Mutating a minibinder against an ASCH domain-containing protein

The target is an ASCH domain-containing protein from Eubacteriales.

Target sequence: MSKAVLISIRPMWSQKIMSGQKTVEVRKTRPKMNPPFKCYIYKCGNGKVIGEFLCDEIIEDRTYGHNEEFYRAACMSAYDAAAYAMQSPMYGWHISDLRVYDHPRDLWEFTGLRQTRFGWEPVPITRPPQSWRYVEEELWND

Starting binder: MSEADRKEAARLEASMDKLIIIFQGLDKQKQAVEAKYPKGHPNRIKQVGILDGEMRGVAKEFQKLLDRLKALQ

A model of the two together, with the target as the first chain:
Amino acid sequence: MSKAVLISIRPMWSQKIMSGQKTVEVRKTRPKMNPPFKCYIYKCGNGKVIGEFLCDEIIEDRTYGHNEEFYRAACMSAYDAAAYAMQSPMYGWHISDLRVYDHPRDLWEFTGLRQTRFGWEPVPITRPPQSWRYVEEELWND
Amino acid sequence: MSEADRKEAARLEASMDKLIIIFQGLDKQKQAVEAKYPKGHPNRIKQVGILDGEMRGVAKEFQKLLDRLKALQ
């Protein structure tokens, strides 16, 4: 079983991702698994999964506003990025292999994963994650 | 944007740039303390606590300046 991520993104930022403007998504946390991993984009507000990408790198920013390429890719000003990073670690999830769905998908089409003392178990997704959560990766060939 | 607003924005940006450098220095000092002492060591707890307090103070001042800068724009 391969683990993937379902990530909640506000409409403005999801639009920038879908257009290719934003190639880095910034979060305060990261999954424990190492890149690459699949990410499914849940668009906040309309309740649909609108696309997917491969996160092929996670960048931890400790420059506090001095990595212009990183902040431009994240569609953040350097000062906004610095203020954000001063509050807690900042991770840039790099976006590659973006696929926009012709037909947005319902949240319940995806299966959540929950870590237990016996390993990972599948669980239904009944509400969107606040930031992101583990889900099963869908098989893309078959 | 007025000339006075432009001058104030430049002043705010210069101050914010200095605060970033100060924060980076405090973060490096914190990392050095964490490399020197194991978790739970009294010196680590004391020194990291002082650095965290200073870093929170810098972050608070930086946010104040950022809010003022955005108000000019």

All structures and binding effects here were predicted by computer, and none should be taken as an experimental result.

With F23Y, Q24L and F62H, the binder's predicted affinity sank far below that of the starting sequence. F23, on the binder's first helix, had rested against target Y64 and M86, and Q24 had hydrogen-bonded to the backbone of target T63. F62, on the second helix, had covered target Y79, A82, A83 and M86. The variant had no reliable pose, but making both phenylalanines more polar may have spoiled these greasy contacts.

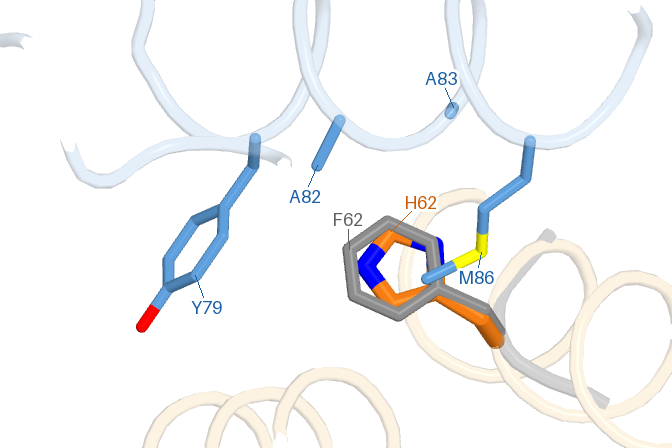
F62H near target Y79, A82, A83 and M86, laid onto the earlier pose, with the old side chain gray, the new one orange and target residues blue. Each close-up shows one of several predicted models, with close polar atoms joined by dashes; some don't hold up in repeat predictions, and the text doesn't count them.

Once the binder acquired D17N, I20L and Q63L, the modelled complex was less stable. N17 lost the aspartate's hydrogen bond to target Y79, and L20 kept target Y64 and M86 but let go of Y79 and A82. Binder E13 also lost its backbone hydrogen bond to Y79. A looser hold on that tyrosine plausibly outweighed L63's closer contact with target A83.

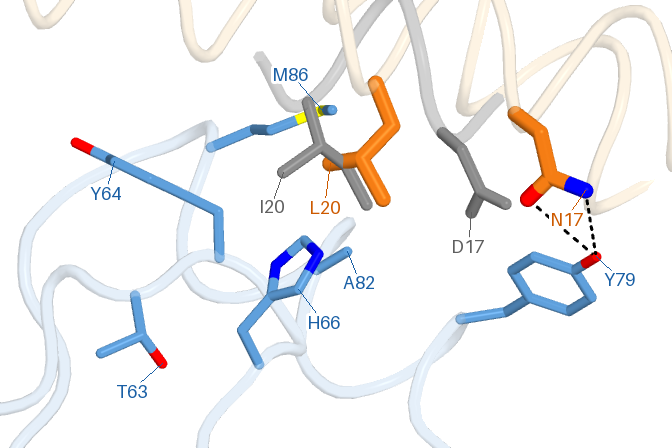
I20L and D17N with target Y64, Y79, A82 and M86.

The design with E13K, E54L and L69Y was expected to bind more avidly than the starting sequence. The contacts did not explain why. K13 still lay against target Y79 but lacked the backbone hydrogen bond, Y69 only grazed that ring where leucine had packed against it, and position 54 had no steady target contact either way. This design became the parent sequence for further mutations.

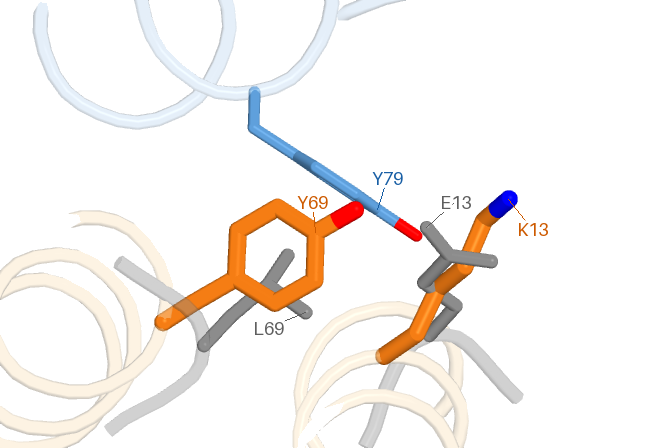
E13K and L69Y beside target Y79.

Benchmarked against that parent, the I20M, Q31E and Y69L variant ranked higher for predicted binding. Methionine, longer and more flexible than isoleucine, gave up target Y64 but reached G65 and H66 while keeping Y79 and A82. E31 turned a glancing contact with target R62 into a salt bridge, and the restored L69 settled against Y79 again. Any of these could have helped, despite binder Q63 losing a hydrogen bond to target Q87. All three were carried forward.

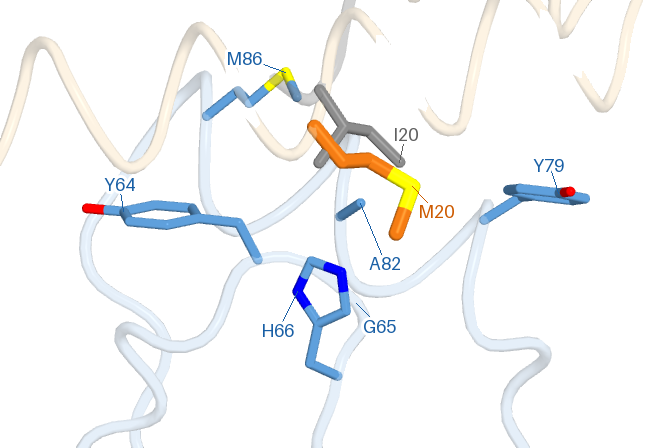
I20M among target Y64, G65, H66, Y79 and A82.

The F23Q variant probably bound far less strongly than the parent sequence. Q23 still touched target Y64 and M86 and added a hydrogen bond to the M86 backbone, while binder Q24 gained one to target H66. Since this mutation came alone, it suggested that extra hydrogen bonds could not replace a nonpolar ring at this spot.

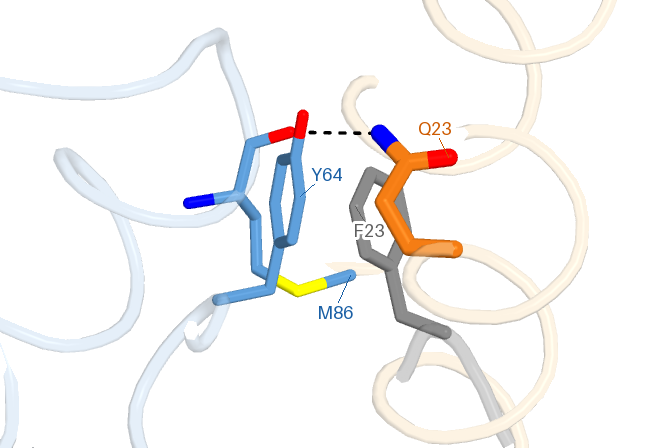
F23Q with target Y64 and M86.

The next design carried F23V, Q24S and F62L, and the computed outcome was a steep decline in binding. No dependable pose emerged. Valine and leucine are hydrophobic but smaller than phenylalanine, so they may have left gaps around target Y64, Y79 and M86. Serine also shortened a side chain that had leaned on Y64.

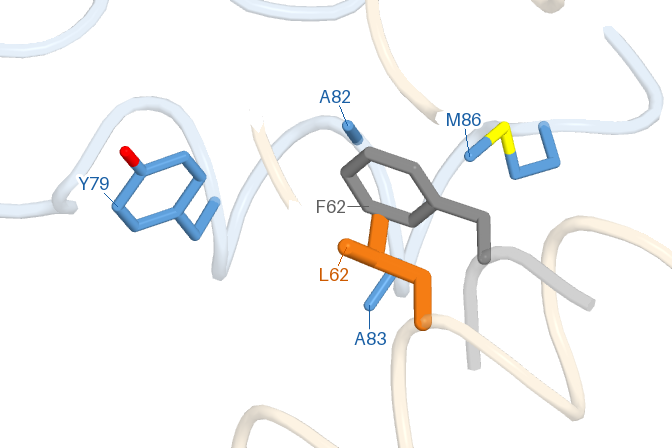
F62L with target Y79, A82, A83 and M86.

With M20I, I21A and Q24A, predicted affinity fell below the parent's. I20 touched target Y79, A82 and M86 but no longer reached G65 and H66, and binder E31 stopped packing against target R62. A24 still met target Y64, and position 21 made no steady contact before or after. Hydrogen bonds gained by binder K13 and Q63 evidently did not compensate.

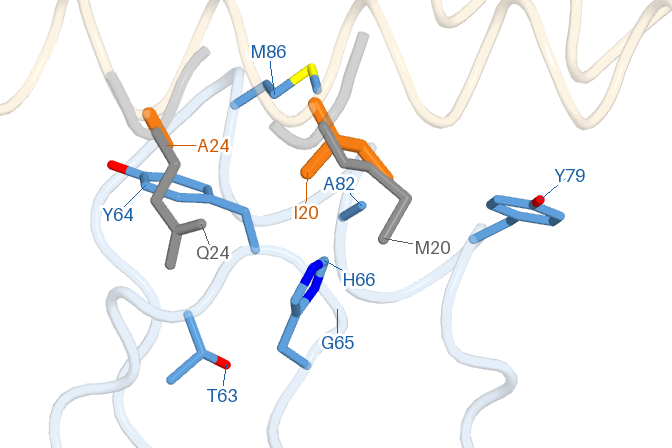
M20I and Q24A with target Y64, G65, H66, Y79 and A82.

Given M20R, F23Y and E31K, the complex was predicted to be much less stable. There was no trustworthy pose to inspect. Chemically, arginine brought a charge into methionine's largely nonpolar site, tyrosine added a hydroxyl near target Y64 and M86, and lysine put a positive charge where glutamate had paired with target R62.

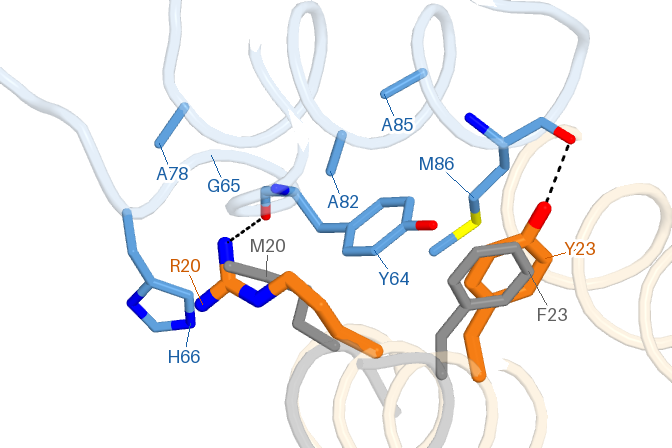
M20R and F23Y with target Y64, H66, A82 and M86.

The binder with S15V was expected to bind more avidly than the parent sequence. Neither serine nor valine made steady contact with the target from this first-helix position. Elsewhere, binder D17 gained packing against target Y79, and Q63 recovered its hydrogen bond to target Q87. The effect seemed indirect, perhaps a small change in how the helices sat together. S15V joined the parent sequence.

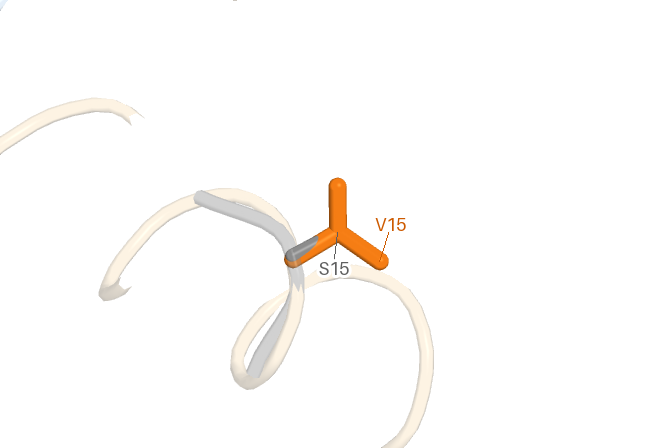
S15V, with no target residue close enough to be drawn.

Against the updated parent, the M20A variant ranked far lower for predicted binding. Methionine had spanned target G65, H66, Y79 and A82, whereas alanine merely brushed Y64. Binder L69 also came away from Y79, and Q63 lost its bond to target Q87. This lone mutation implied that position 20 needed enough bulk to fill the space between the target's loop and helix.

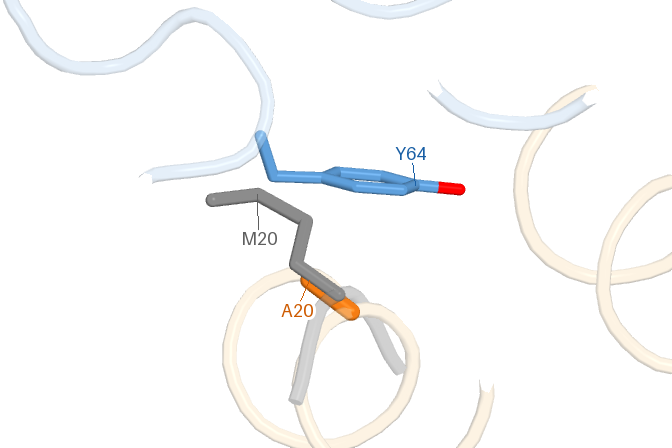
M20A near target Y64, with the old binder laid onto the new pose.

The F23R, E31M and L69A variant probably bound much less strongly. R23 stayed against target Y64 and M86 and hydrogen-bonded to Y64 and the M86 backbone, echoing the unrewarded polar contact of F23Q. M31 still touched target R62 but could not form a salt bridge, and A69 fell short of target Y79. Each was a plausible contributor.

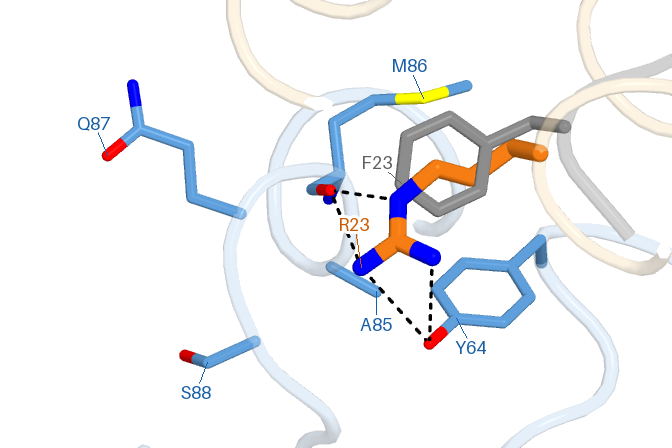
F23R with target Y64 and M86.

Another design combined D17M, F23W and Q63S, and the modelled result was a large drop in binding. Its pose was uncertain. Methionine could not reproduce D17's hydrogen bond to target Y79, serine may have been too short to reach target Q87, and tryptophan may have been too bulky beside target Y64 and M86.

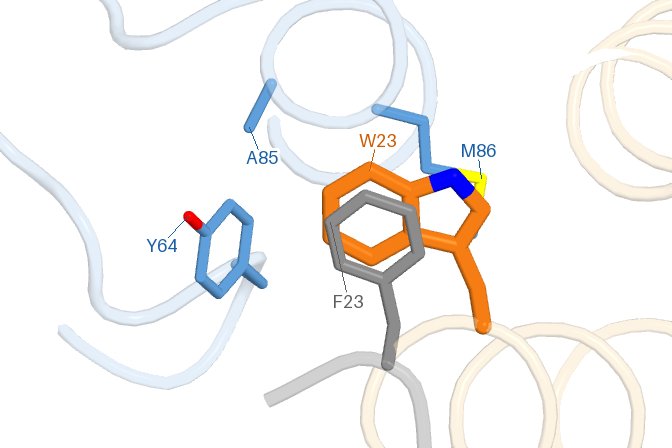
F23W with target Y64, A85 and M86.

The computed affinity of the M20I, Q24L and E31Q variant dropped far below the parent's. I20 traded target G65 for Y64, and L24 kept target Y64 but lost T63. Neutral Q31 hardly met target R62, and binder Q63 lost its bond to target Q87. Giving up the salt bridge while loosening the fit along the loop was a likely cause.

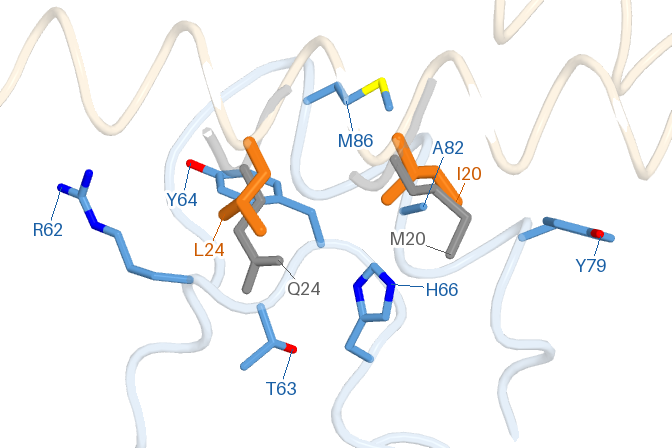
M20I and Q24L with target T63, Y64, H66 and Y79.

When the binder took on K13Y, D27N and F62L, the modelled complex was far less stable. Y13 kept the contact with target Y79. D27, however, had formed a salt bridge with target R62 and a hydrogen bond with Y64, and neutral N27 turned to target H66 instead. L62 only skimmed target Y79, A82 and A83. The whole binder shifted, pulling M20 off target G65 and H66, which suggested that D27, F62 or both had anchored it.

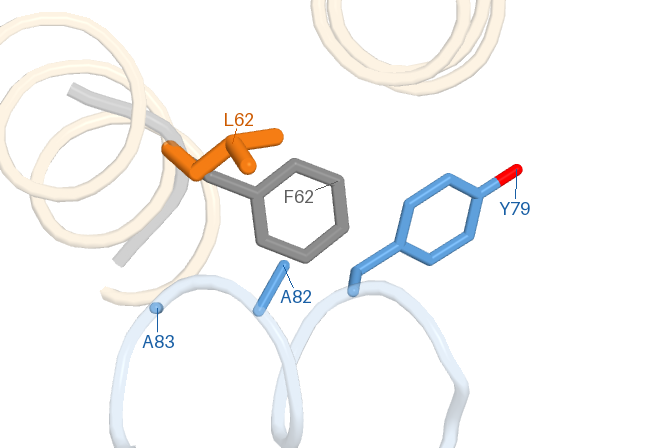
F62L with target Y79, A82 and A83, the old binder laid onto the new pose.

The binder carrying M20I, F23H and L66A was predicted to bind far less avidly than the parent sequence. It could not be placed with confidence. Histidine offered target Y64 and M86 a smaller, more polar ring, and alanine removed most of a second-helix side chain that had rested on target Y79. Their effects could not be separated from that of M20I.

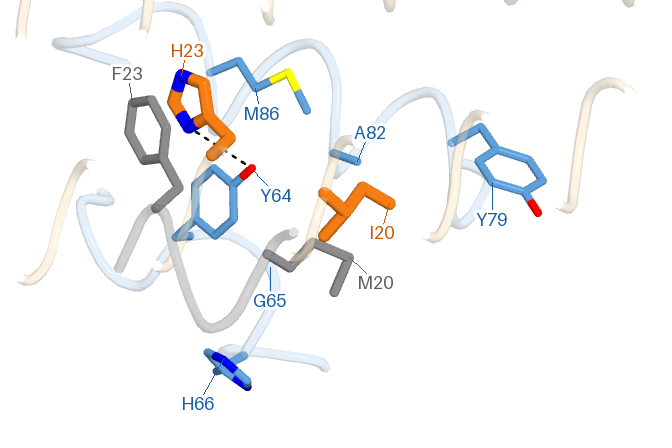
M20I and F23H with target Y64, H66, Y79 and M86.

Compared with the parent, the M20L, Q63K and K70R variant ranked much lower for computed binding. L20 picked up target Y64 and M86 but lost G65 and Y79, much as leucine had missed Y79 earlier. K63 had no steady partner in place of target Q87, and binder E31 no longer packed against target R62. R70 preserved the salt bridge with target D80, making it the least obvious culprit.

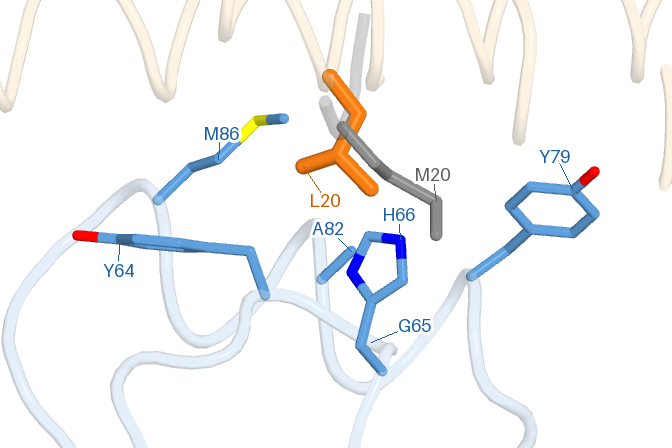
M20L with target Y64, G65, H66, Y79 and M86.

The V15S, M20I and E31M variant probably bound far more weakly. S15, still without steady target contact, undid the earlier gain at that position. I20 touched target Y64, H66, Y79, A82 and M86 but missed G65, and M31 scarcely reached target R62. Broad contact at position 20 was apparently not enough to offset losing the valine and the salt bridge.

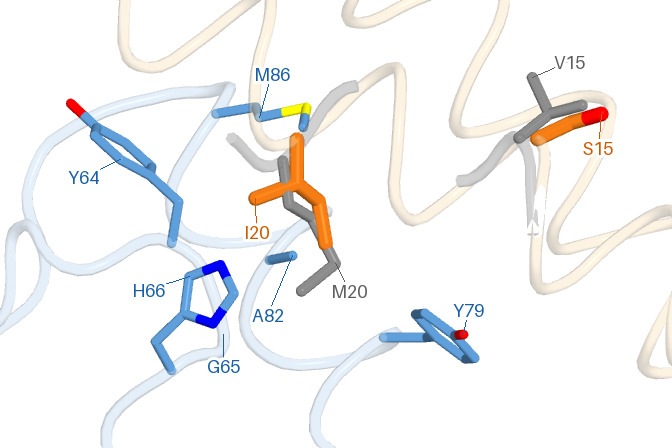
M20I and V15S with target Y64, G65, H66, Y79 and A82.

I21T, D27V and Q63T were introduced together, and predicted binding declined sharply. V27 still lay against target Y64 but had neither the hydrogen bond to it nor the salt bridge to target R62. Binder E31 also lost its packing against R62. T63 of the binder did not reach target Q87, and T21 gave up only a faint touch on target H66. As with D27N, removing the acid looked costly, though it was never tested alone.

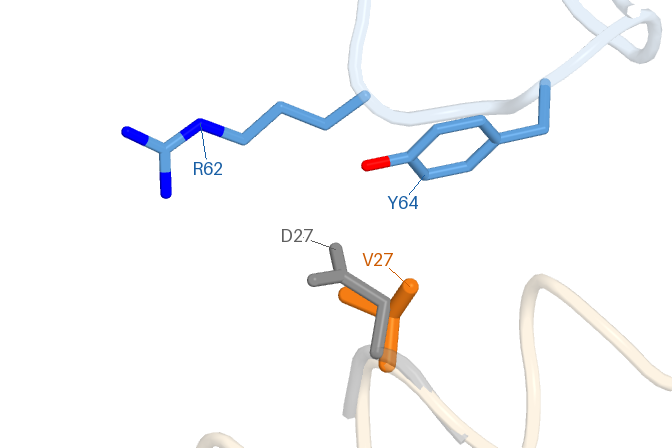
D27V with target R62 and Y64.

With L19F, E31K and F62N, predicted affinity ended up far beneath the parent's. F19 only grazed target M86, as leucine had. K31 left the like-charged target R62, and small, polar N62 kept target M86 but lost Y79, A82 and A83. Binder M20 and Q24 lost contacts too, so the fit seemed to loosen along both the target's loop and its helix.

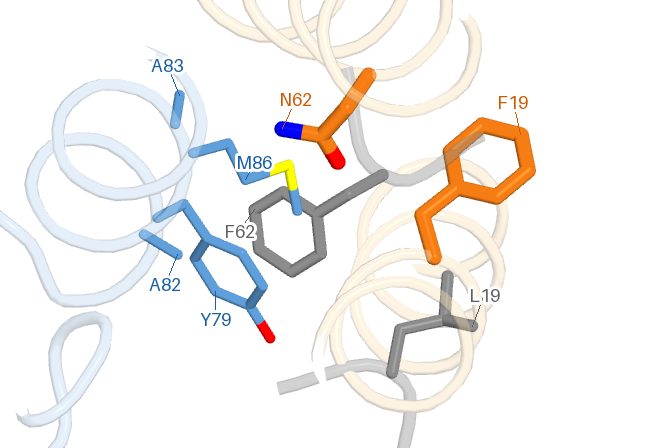
F62N and L19F with target Y79, A82, A83 and M86.

The best design overall was the parent sequence established by S15V. It differed from the start by E13K, S15V, I20M, Q31E and E54L, had a confidently modelled interface, and was predicted to bind far better than the starting binder.

Final sequence: MSEADRKEAARLKAVMDKLMIIFQGLDKQKEAVEAKYPKGHPNRIKQVGILDGLMRGVAKEFQKLLDRLKALQ

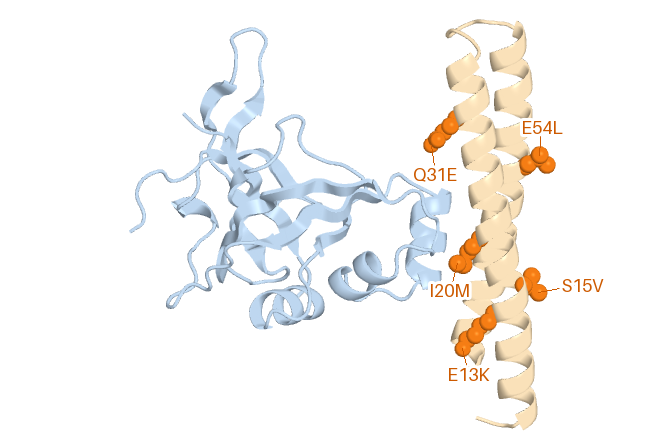
The final complex, with the target pale blue, the binder pale orange and side chains that differ from the start as orange spheres.

For this target, the predictions favored a hydrophobic center made of binder M20, F23 and F62. Methionine at 20 linked target G65 and H66 to Y79 and A82, phenylalanine at 23 lay against target Y64 and M86, and phenylalanine at 62 covered the target's helix. The evidence was cleanest at 20 and 23, where single mutations were very costly in the models. Binder K13, M16, L66 and L69 added packing around target Y79.

Around that center, the predictions favored acids at binder 27 and 31 facing target R62, and hydrogen bonds from D17 to target Y79 and from Q63 to target Q87. The best design also kept Q24 against target T63 and Y64, and a positive charge at 70 opposite target D80. These preferences were less certain because the mutations came in groups. Valine at 15 helped predicted binding without steadily touching the target.

The predictions argued against shrinking or branching the side chain at 20, replacing either phenylalanine, and neutralizing or reversing the charges near target R62. Above all, they gave no support to trading the ring at 23 for a polar side chain, even one that made new hydrogen bonds.